# Recognition of a DMP19 domain protein by a helical minibinder

The target was a DNA mimic protein DMP19 C-terminal domain-containing protein from Bacteroidota.

Target sequence: MINQTRISSSMKISKPIILFFILMNIFSFLNCTTKNQHKIGTYKEVKNTLKESKQPEKTPVGDIEELEGEVNNGGFNQYFFNSSGQNCFATLKLLKEKKKYKTAKLLEEAINLINPNHLSEEELIKKIRNREVEELDDDTISEKLNKLDELFYKNPDGI

The starting binder, 64 residues long with two helices: MKRSDFKTLEEYREAALEEWAKLYNKYYDLKESGSAEDRKEGKKLHRKANKVLREAWKPSPEEE

The predicted pose of the binder on its target:
Amino acid sequence: MINQTRISSSMKISKPIILFFILMNIFSFLNCTTKNQHKIGTYKEVKNTLKESKQPEKTPVGDIEELEGEVNNGGFNQYFFNSSGQNCFATLKLLKEKKKYKTAKLLEEAINLINPNHLSEEELIKKIRNREVEELDDDTISEKLNKLDELFYKNPDGI
Amino acid sequence: MKRSDFKTLEEYREAALEEWAKLYNKYYDLKESGSAEDRKEGKKLHRKANKVLREAWKPSPEEE
């Protein structure tokens, strides 16, 4: 019976290797195939990052590459789970400025799905920072987000 | 798992990280299989894994 390509269950893998794959899940799936200079971390480093109950406050900055990396790696669910979600409104504005309207529509729809109560931009960013977006756990909302992921994977604006 | 199953917040969060890793590996295998059915199941496991982390790392009064 072969040890599968599964990382921890088919091999006697130490905790540092498990944490390495945690970091890959957090940062970007697309970087896993290209030269992984961003994904390696120790168990202690990942544990310390997760030790904080909320993500660090930062000034939102539009970042289309970040959006692409997060959604292609783990979908809009991952995008809003991670600190990248704090940038969602700035990135939406940047997409519109660069005339990436189909992608902007996908992001706008995803934002609406996780904000059914129509919180202000500031309040929604605070929810994301605090990991309080419980809409990500809802099966109906998540299935709708999965459909937006599929459309995003088709890269309708060539981003 | 629940916070009340553990003596300390640190022990709870360590167990949650281990549970996350188990769910993540199941997700990884399913997404690598190439089947549309497996990819759909994998996304469910990925959400479950992230829910485990999110619940364990919610702000806690014990962090005083």
């Amino acid at each position: 019976m072969i040890n599968q390509t599964r990382i921890s269950s088919s091999m006697k893998i130490s905790k540092p290797i498990i944490l390495f794959f945690i970091l890959m899940n957090i940062f970007s799936f697309l970087n896993c195939t290209t030269k992984n200079q961003h994904k390696i971390g120790t168990y202690k480093e990942v544990k310390n990052t997760l030790k904080e109950s909320k993500q660090p406050e930062k000034t939102p900055v539009g970042d289309i590459e970040e959006l692409e990396g997060e959604v292609n790696n783990g979908g809009f669910n991952q995008y809003f789970f991670n600190s990248s979600g704090q940038n969602c409104f700035a990135t939406l504005k940047l997409l519109k400025e660069k005339k990436k309207y189909k992608t902007a529509k996908l992001l706008e729809e995803a934002i609406n799905l996780i904000n059914p109560n129509h919180l202000s931009e500031e309040e929604l960013i605070k929810k994301i920072r605090n990991r309080e977006v419980e809409e990500l756990d809802d099966d109906t909302i998540s299935e709708k987000l999965n459909k937006l992921d599929e459309l995003f994977y088709k890269n309708p604006d060539g981003i | 798992m629940k916070r009340s199953d553990f003596k300390t917040l640190e022990e709870y969060r360590e167990a949650a990280l281990e549970e996350w890793a188990k769910l993540y590996n199941k997700y990884y295998d399913l997404k690598e299989s190439g089947s549309a059915e497996d990819r759909k199941e994998g996304k469910k496991l990925h959400r479950k894994a992230n829910k485990v982390l999110r619940e364990a790392w919610k702000p806690s009064p014990e962090e005083e």

The site was largely helical. It offered nonpolar surface at target Tyr43, Leu50 and Phe81, and an acidic region that included target Glu134, Asp137, Asp139, Asp149 and Glu150. All structures and binding outcomes here were estimated by computation, and none was measured.

## 1. Arg13Lys + Arg54Met + Lys58Ile

For Arg13Lys + Arg54Met + Lys58Ile, binding was expected to fall. Binder Arg54, in helix 2, had formed a salt bridge with target Asp137, and Lys58, in the following loop, another with target Glu134. Binder Arg13 had only grazed target Ser53. The variant could not be placed reliably, but losing positive charges beside acidic residues was a plausible cause. The starting design was kept.

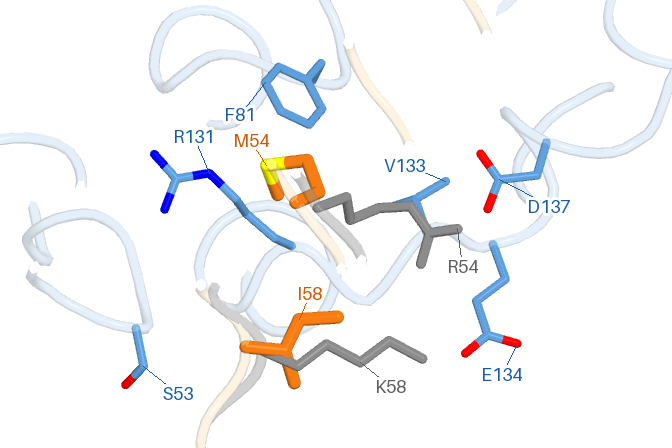
Arg54Met and Lys58Ile overlaid on the earlier pose near target Phe81, Glu134 and Asp137, with old side chains gray, new ones orange and target residues blue. Here and below, any dashes link polar atoms that lie close in one sampled model; a bond that most other predictions lack is treated as absent in the text.

## 2. Asn25Asp + Trp57Met

Predicted affinity with Asn25Asp + Trp57Met stayed about level with the best design so far. In helix 1, binder Asp25 gained a salt bridge to target Lys39. In helix 2, Met57 kept the tryptophan's contact with target Leu50 but lost Ser53. The binder shifted, adding packing against target Tyr43 and Gln78. Gains and losses may have cancelled, and the pair was not adopted.

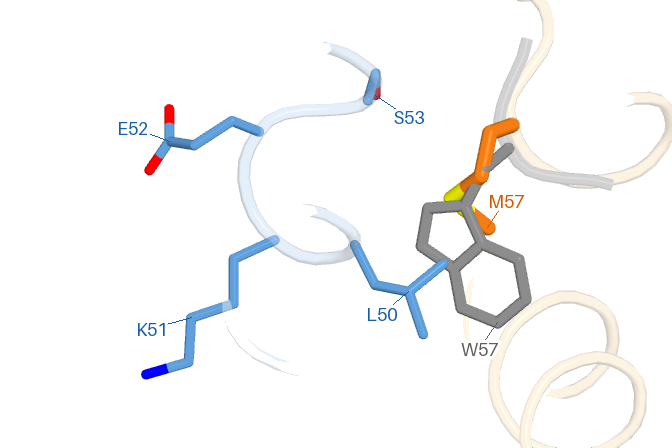
Trp57Met beside target Leu50 and Ser53.

## 3. Lys51Ile + Arg54Glu

Lys51Ile + Arg54Glu moved computed binding downward. Both original helix 2 residues had touched target Asp137. No dependable arrangement emerged, although a glutamate facing that aspartate would probably have turned attraction into repulsion. Both replacements were dropped.

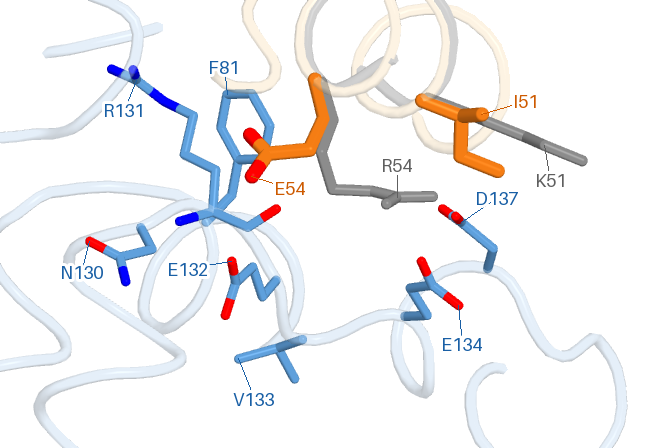
Arg54Glu and Lys51Ile superimposed on the earlier pose, with target Phe81, Arg131, Glu134 and Asp137.

## 4. Arg47Asn + Asn50Leu

For the Arg47Asn + Asn50Leu variant, the modelled strength of binding grew. Binder position 47, in helix 2, traded a salt bridge with target Asp139 for hydrogen bonds to target Asn77 and Asn146. Binder Leu50 lay against target Asn77, Gln78 and Phe81, where asparagine had met only Phe81. The binder also shifted, adding helix 1 contacts with target Tyr43 and His38.

An amide among amides and a hydrocarbon against an aromatic ring both seemed apt, though their contributions could not be separated. Both were carried forward.

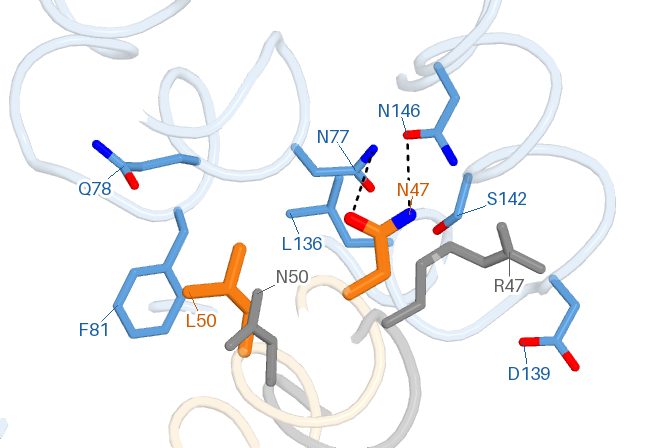
Arg47Asn and Asn50Leu among target Asn77, Gln78, Phe81, Asp139 and Asn146.

## 5. Lys44His + Leu50Arg + Lys51Arg

With Lys44His + Leu50Arg + Lys51Arg, predicted binding went down sharply. In helix 2, binder Lys44 had brushed target Glu143, and Lys51 had rested on target Asp137. The new contacts were uncertain, but putting a charge where leucine had covered target Phe81 was a likely cost. The variant was discarded.

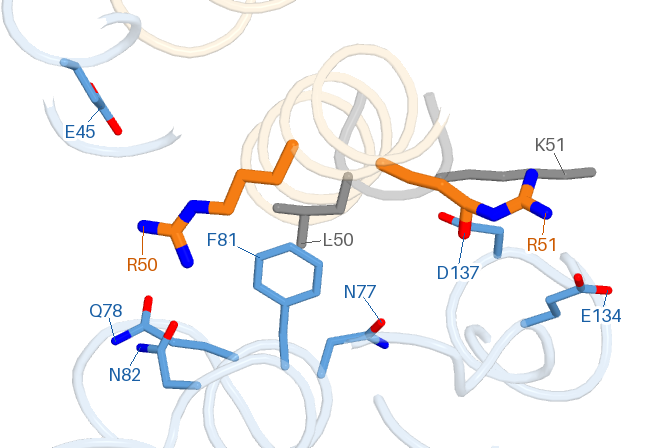
Leu50Arg and Lys51Arg with target Asn77, Gln78, Phe81 and Asp137.

## 6. Ser4Glu + Ala36Glu

For Ser4Glu + Ala36Glu, binding was expected to rise. Neither binder position, one in the opening loop and one in helix 2, touched the target steadily before or after. A salt bridge appeared between binder Arg39 and target Glu150, but the replaced residues' own contacts did not explain the gain. Both replacements were retained.

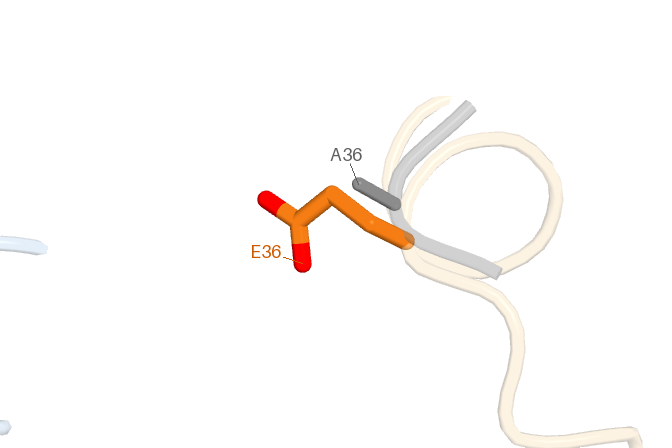
Ala36Glu, with no target residue near enough to be drawn.

## 7. Asn25Asp + Trp57Met

Predicted affinity with Asn25Asp + Trp57Met declined from the best design so far. Binder Asp25 again paired with target Lys39. Met57 touched target Thr49, Leu50 and Arg131, but lacked the tryptophan's hydrogen bond to the target Leu50 backbone. As the binder shifted, its Tyr28 and Asp29 lost target Lys39, perhaps offsetting the new bridge. The pair, neutral in step 2, was rejected in this background.

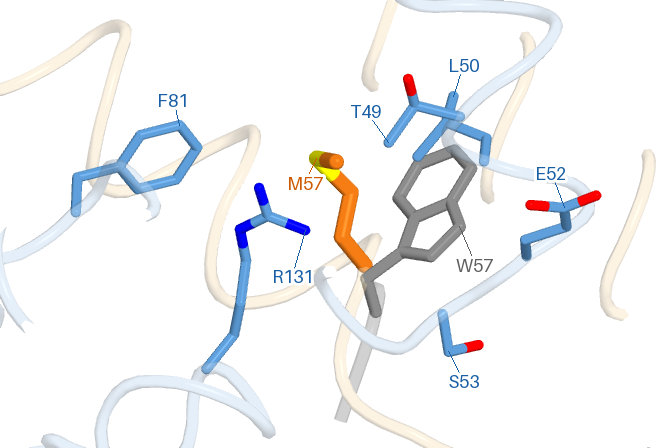
Trp57Met near target Thr49, Leu50, Ser53 and Arg131.

## 8. Asn47Arg + Leu50Asn

Asn47Arg + Leu50Asn sent computed binding downward. This reversal of step 4 restored the salt bridge to target Asp139, at the expense of hydrogen bonds to target Asn77 and Asn146 and leucine's broader packing. Those neutral contacts together appeared to be worth more than the ion pair. The binder kept Asn47 and Leu50.

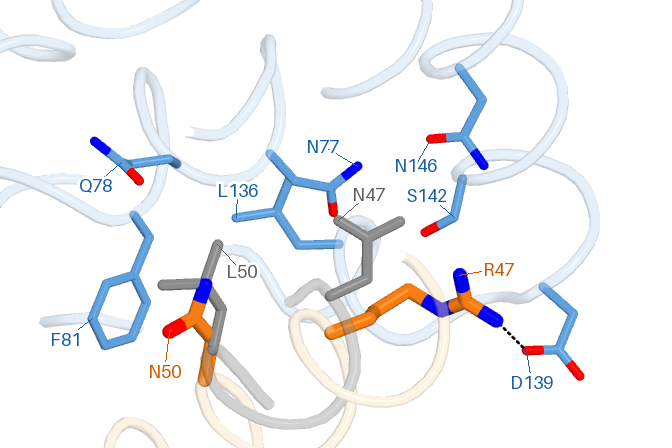
Asn47Arg and Leu50Asn among target Asn77, Phe81, Asp139 and Asn146.

## 9. Glu18Gln + Glu32His + Trp57Tyr

For the Glu18Gln + Glu32His + Trp57Tyr variant, modelled binding strengthened. In helix 1, binder Gln18 and the unchanged Glu14 gained hydrogen bonds to target Tyr43, while position 32 let go of target Lys35. Binder Tyr57 still lay on target Leu50, without the backbone hydrogen bond. The bonding around Tyr43 may have outweighed these losses. All three replacements were carried forward.

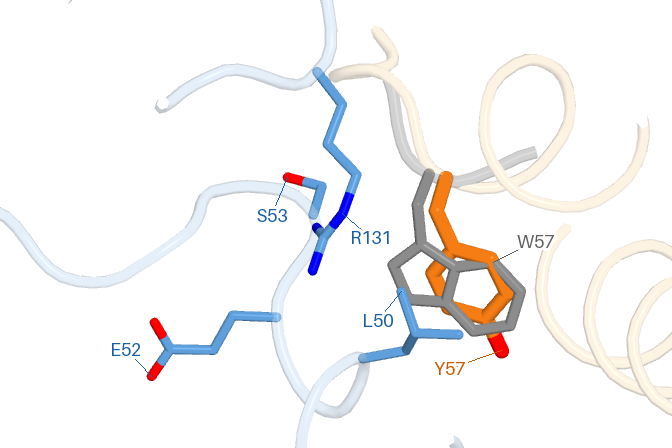
Trp57Tyr beside target Leu50, Ser53 and Arg131.

## 10. Lys31Arg + Tyr57Met

With Lys31Arg + Tyr57Met, predicted binding dropped steeply. Binder Lys31, in helix 1, had hydrogen-bonded to the backbone of target Asn73, and arginine extended this bonding to Asn72. Binder Met57 reached target Thr49 and Arg131 as well as Leu50. These richer contacts did not account for the result, and neither replacement was kept.

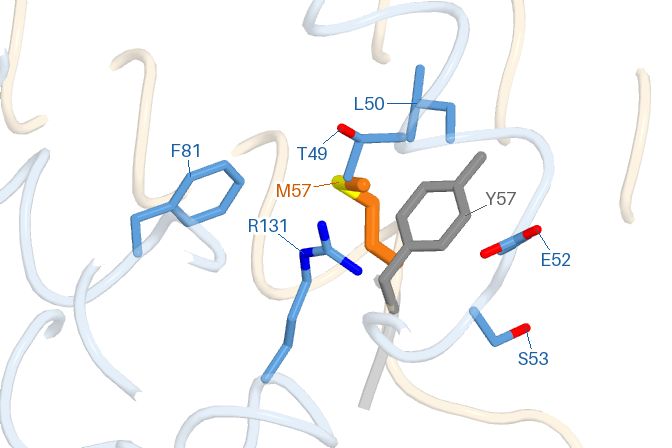
Tyr57Met with target Thr49, Leu50, Phe81 and Arg131.

## 11. Asn25Asp + Val52Ile

For Asn25Asp + Val52Ile, binding was expected to fall. Binder Asn25 had leaned on target Lys39, and aspartate formed salt bridges with both Lys39 and Lys35. Binder Tyr28 and Asp29 again lost target Lys39, suggesting competition for that side chain. Binder position 52, in helix 2, made no lasting target contact in either form. The pair was set aside.

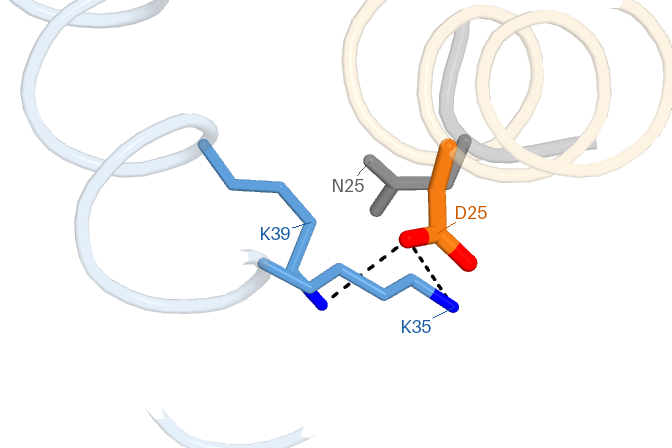
Asn25Asp with target Lys35 and Lys39.

## 12. Asn25Asp + Glu55Lys + Tyr57Met

Predicted affinity with Asn25Asp + Glu55Lys + Tyr57Met improved on the best design so far. Binder Glu55, in helix 2, had held a negative charge near target Asp137, which the new lysine only skimmed. Binder Asp25 paired with target Lys39, and Met57 settled among target Thr49, Leu50, Phe81 and Arg131.

Since Asp25 and Met57 had accompanied no earlier gain, relief of repulsion was a reasonable inference, although Glu55Lys was never tested alone. All three were adopted.

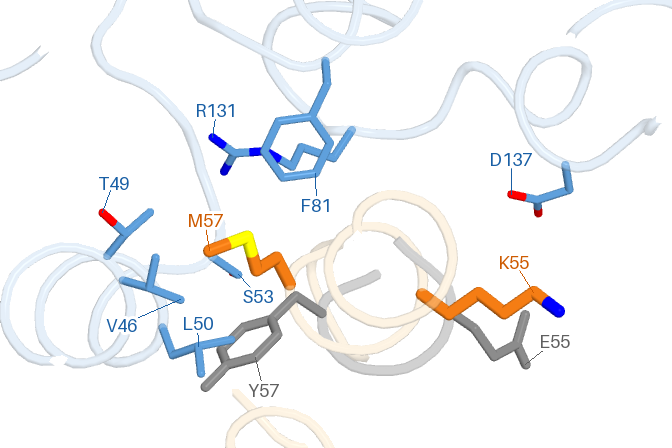
Tyr57Met and Glu55Lys with target Thr49, Leu50, Phe81, Arg131 and Asp137.

## 13. Leu17Arg + Asn47Met + Lys55Thr

Leu17Arg + Asn47Met + Lys55Thr drove computed binding far downward. Binder Leu17, in helix 1, had nestled against target Tyr43, Val46, Lys47 and Leu50, whereas arginine met only the similarly charged Lys47. Binder Met47 lost the hydrogen bond to target Asn146, and Thr55 had no steady partner. Lost nonpolar packing and lost hydrogen bonding may both have contributed. The variant was rejected.

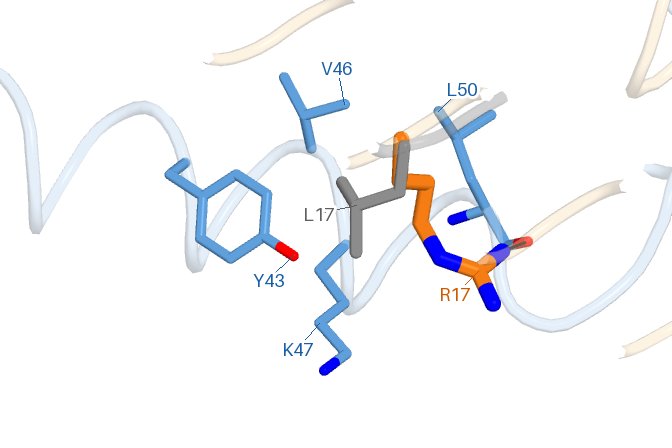
Leu17Arg facing target Tyr43, Val46, Lys47 and Leu50.

## 14. Leu17Phe + Arg39Lys + Leu50Val

For the Leu17Phe + Arg39Lys + Leu50Val variant, the modelled strength of binding shrank greatly. No trustworthy placement was found, although charge and nonpolar character were conserved. Phenylalanine may have been too bulky beside target Tyr43, valine too short to cover target Phe81, or lysine a poorer partner for target Glu150. None was retained.

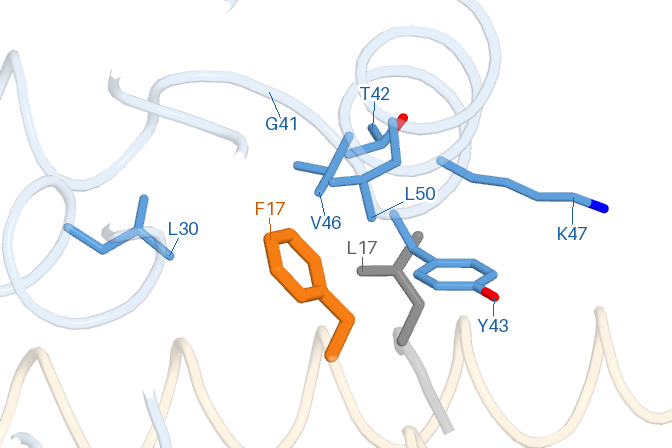
Leu17Phe near target Tyr43, Val46, Lys47 and Leu50.

## 15. Trp20Tyr + His46Lys

With Trp20Tyr + His46Lys, predicted binding went down by a large margin. Binder Trp20, in helix 1, had covered target Thr42, Tyr43 and Val46, while His46, in helix 2, had fitted against target Gly74 and Gln78. The variant's position was unresolved, but a smaller ring and a flexible cation plausibly matched these surfaces less well. Both were discarded.

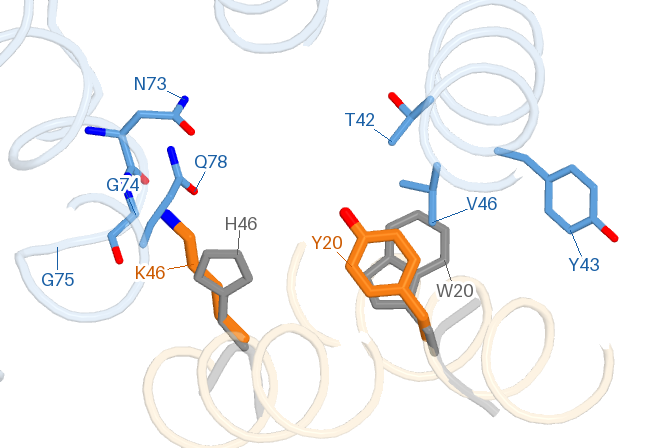
Trp20Tyr and His46Lys laid over the earlier pose, with target Thr42, Tyr43, Val46, Gly74 and Gln78.

## 16. Trp20Ser + Tyr27Leu + Arg54Leu

For Trp20Ser + Tyr27Leu + Arg54Leu, binding was expected to fall. Binder Ser20 scarcely reached target Val46, and Leu27, also in helix 1, lost tyrosine's hydrogen bond to the target Asn73 backbone. Binder Leu54 still touched target Phe81, but could supply neither the salt bridge to Asp137 nor the hydrogen bond to the Arg131 backbone. Any of these losses could have mattered, and the variant was dropped.

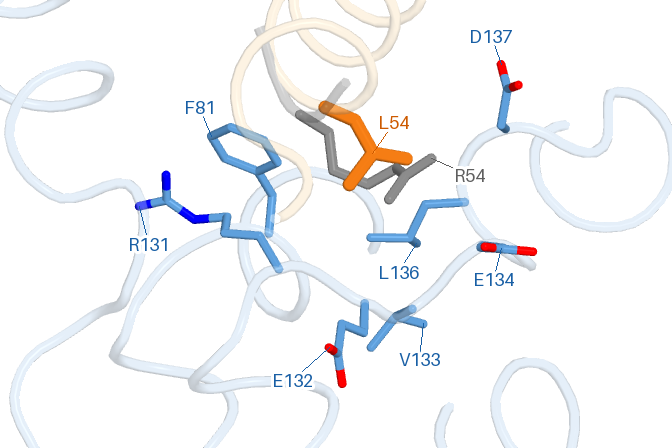
Arg54Leu among target Phe81, Arg131, Leu136 and Asp137.

## The final design and the target's preferences

The best design overall came from step 12 and was predicted to bind far better than the start, with a confidently modelled interface. It carried Ser4Glu + Glu18Gln + Asn25Asp + Glu32His + Ala36Glu + Arg47Asn + Asn50Leu + Glu55Lys + Trp57Met.

Final sequence: MKREDFKTLEEYREAALQEWAKLYDKYYDLKHSGSEEDRKEGKKLHNKALKVLRKAMKPSPEEE

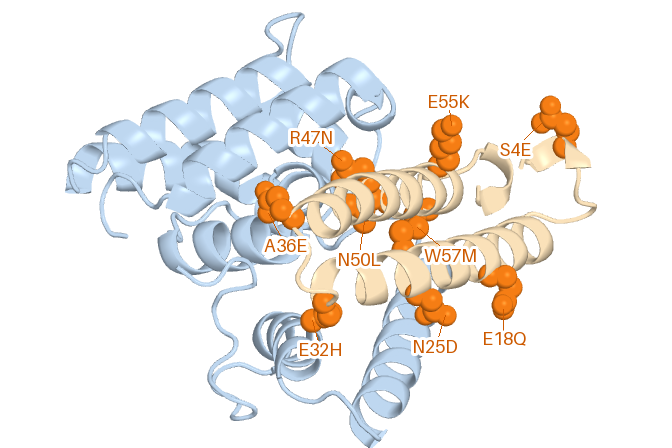
The final complex, with the target pale blue, the binder pale orange and side chains that differ from the start as orange spheres.

Because replacements always came in groups, preferences at single positions remained inferences. The predictions favored closely fitted packing: binder Leu17 and Trp20 against target Tyr43 and Val46, binder His46 against target Gly74, and binder Leu50 against target Phe81. Around these they favored amides, with binder Asn47 bonding to target Asn146 and binder Gln18 to target Tyr43. Facing the acidic region, they favored positive side chains, notably binder Arg54 at target Asp137. Binder position 57 accepted an aromatic residue or methionine, depending on the background.

The predictions disfavored variants with arginine at binder positions 17 or 50, resized side chains there, a smaller residue at 20, or loss of Arg54. They also suggested keeping acidic side chains away from target Asp137, and avoiding new salt bridges that displace existing packing and hydrogen bonds.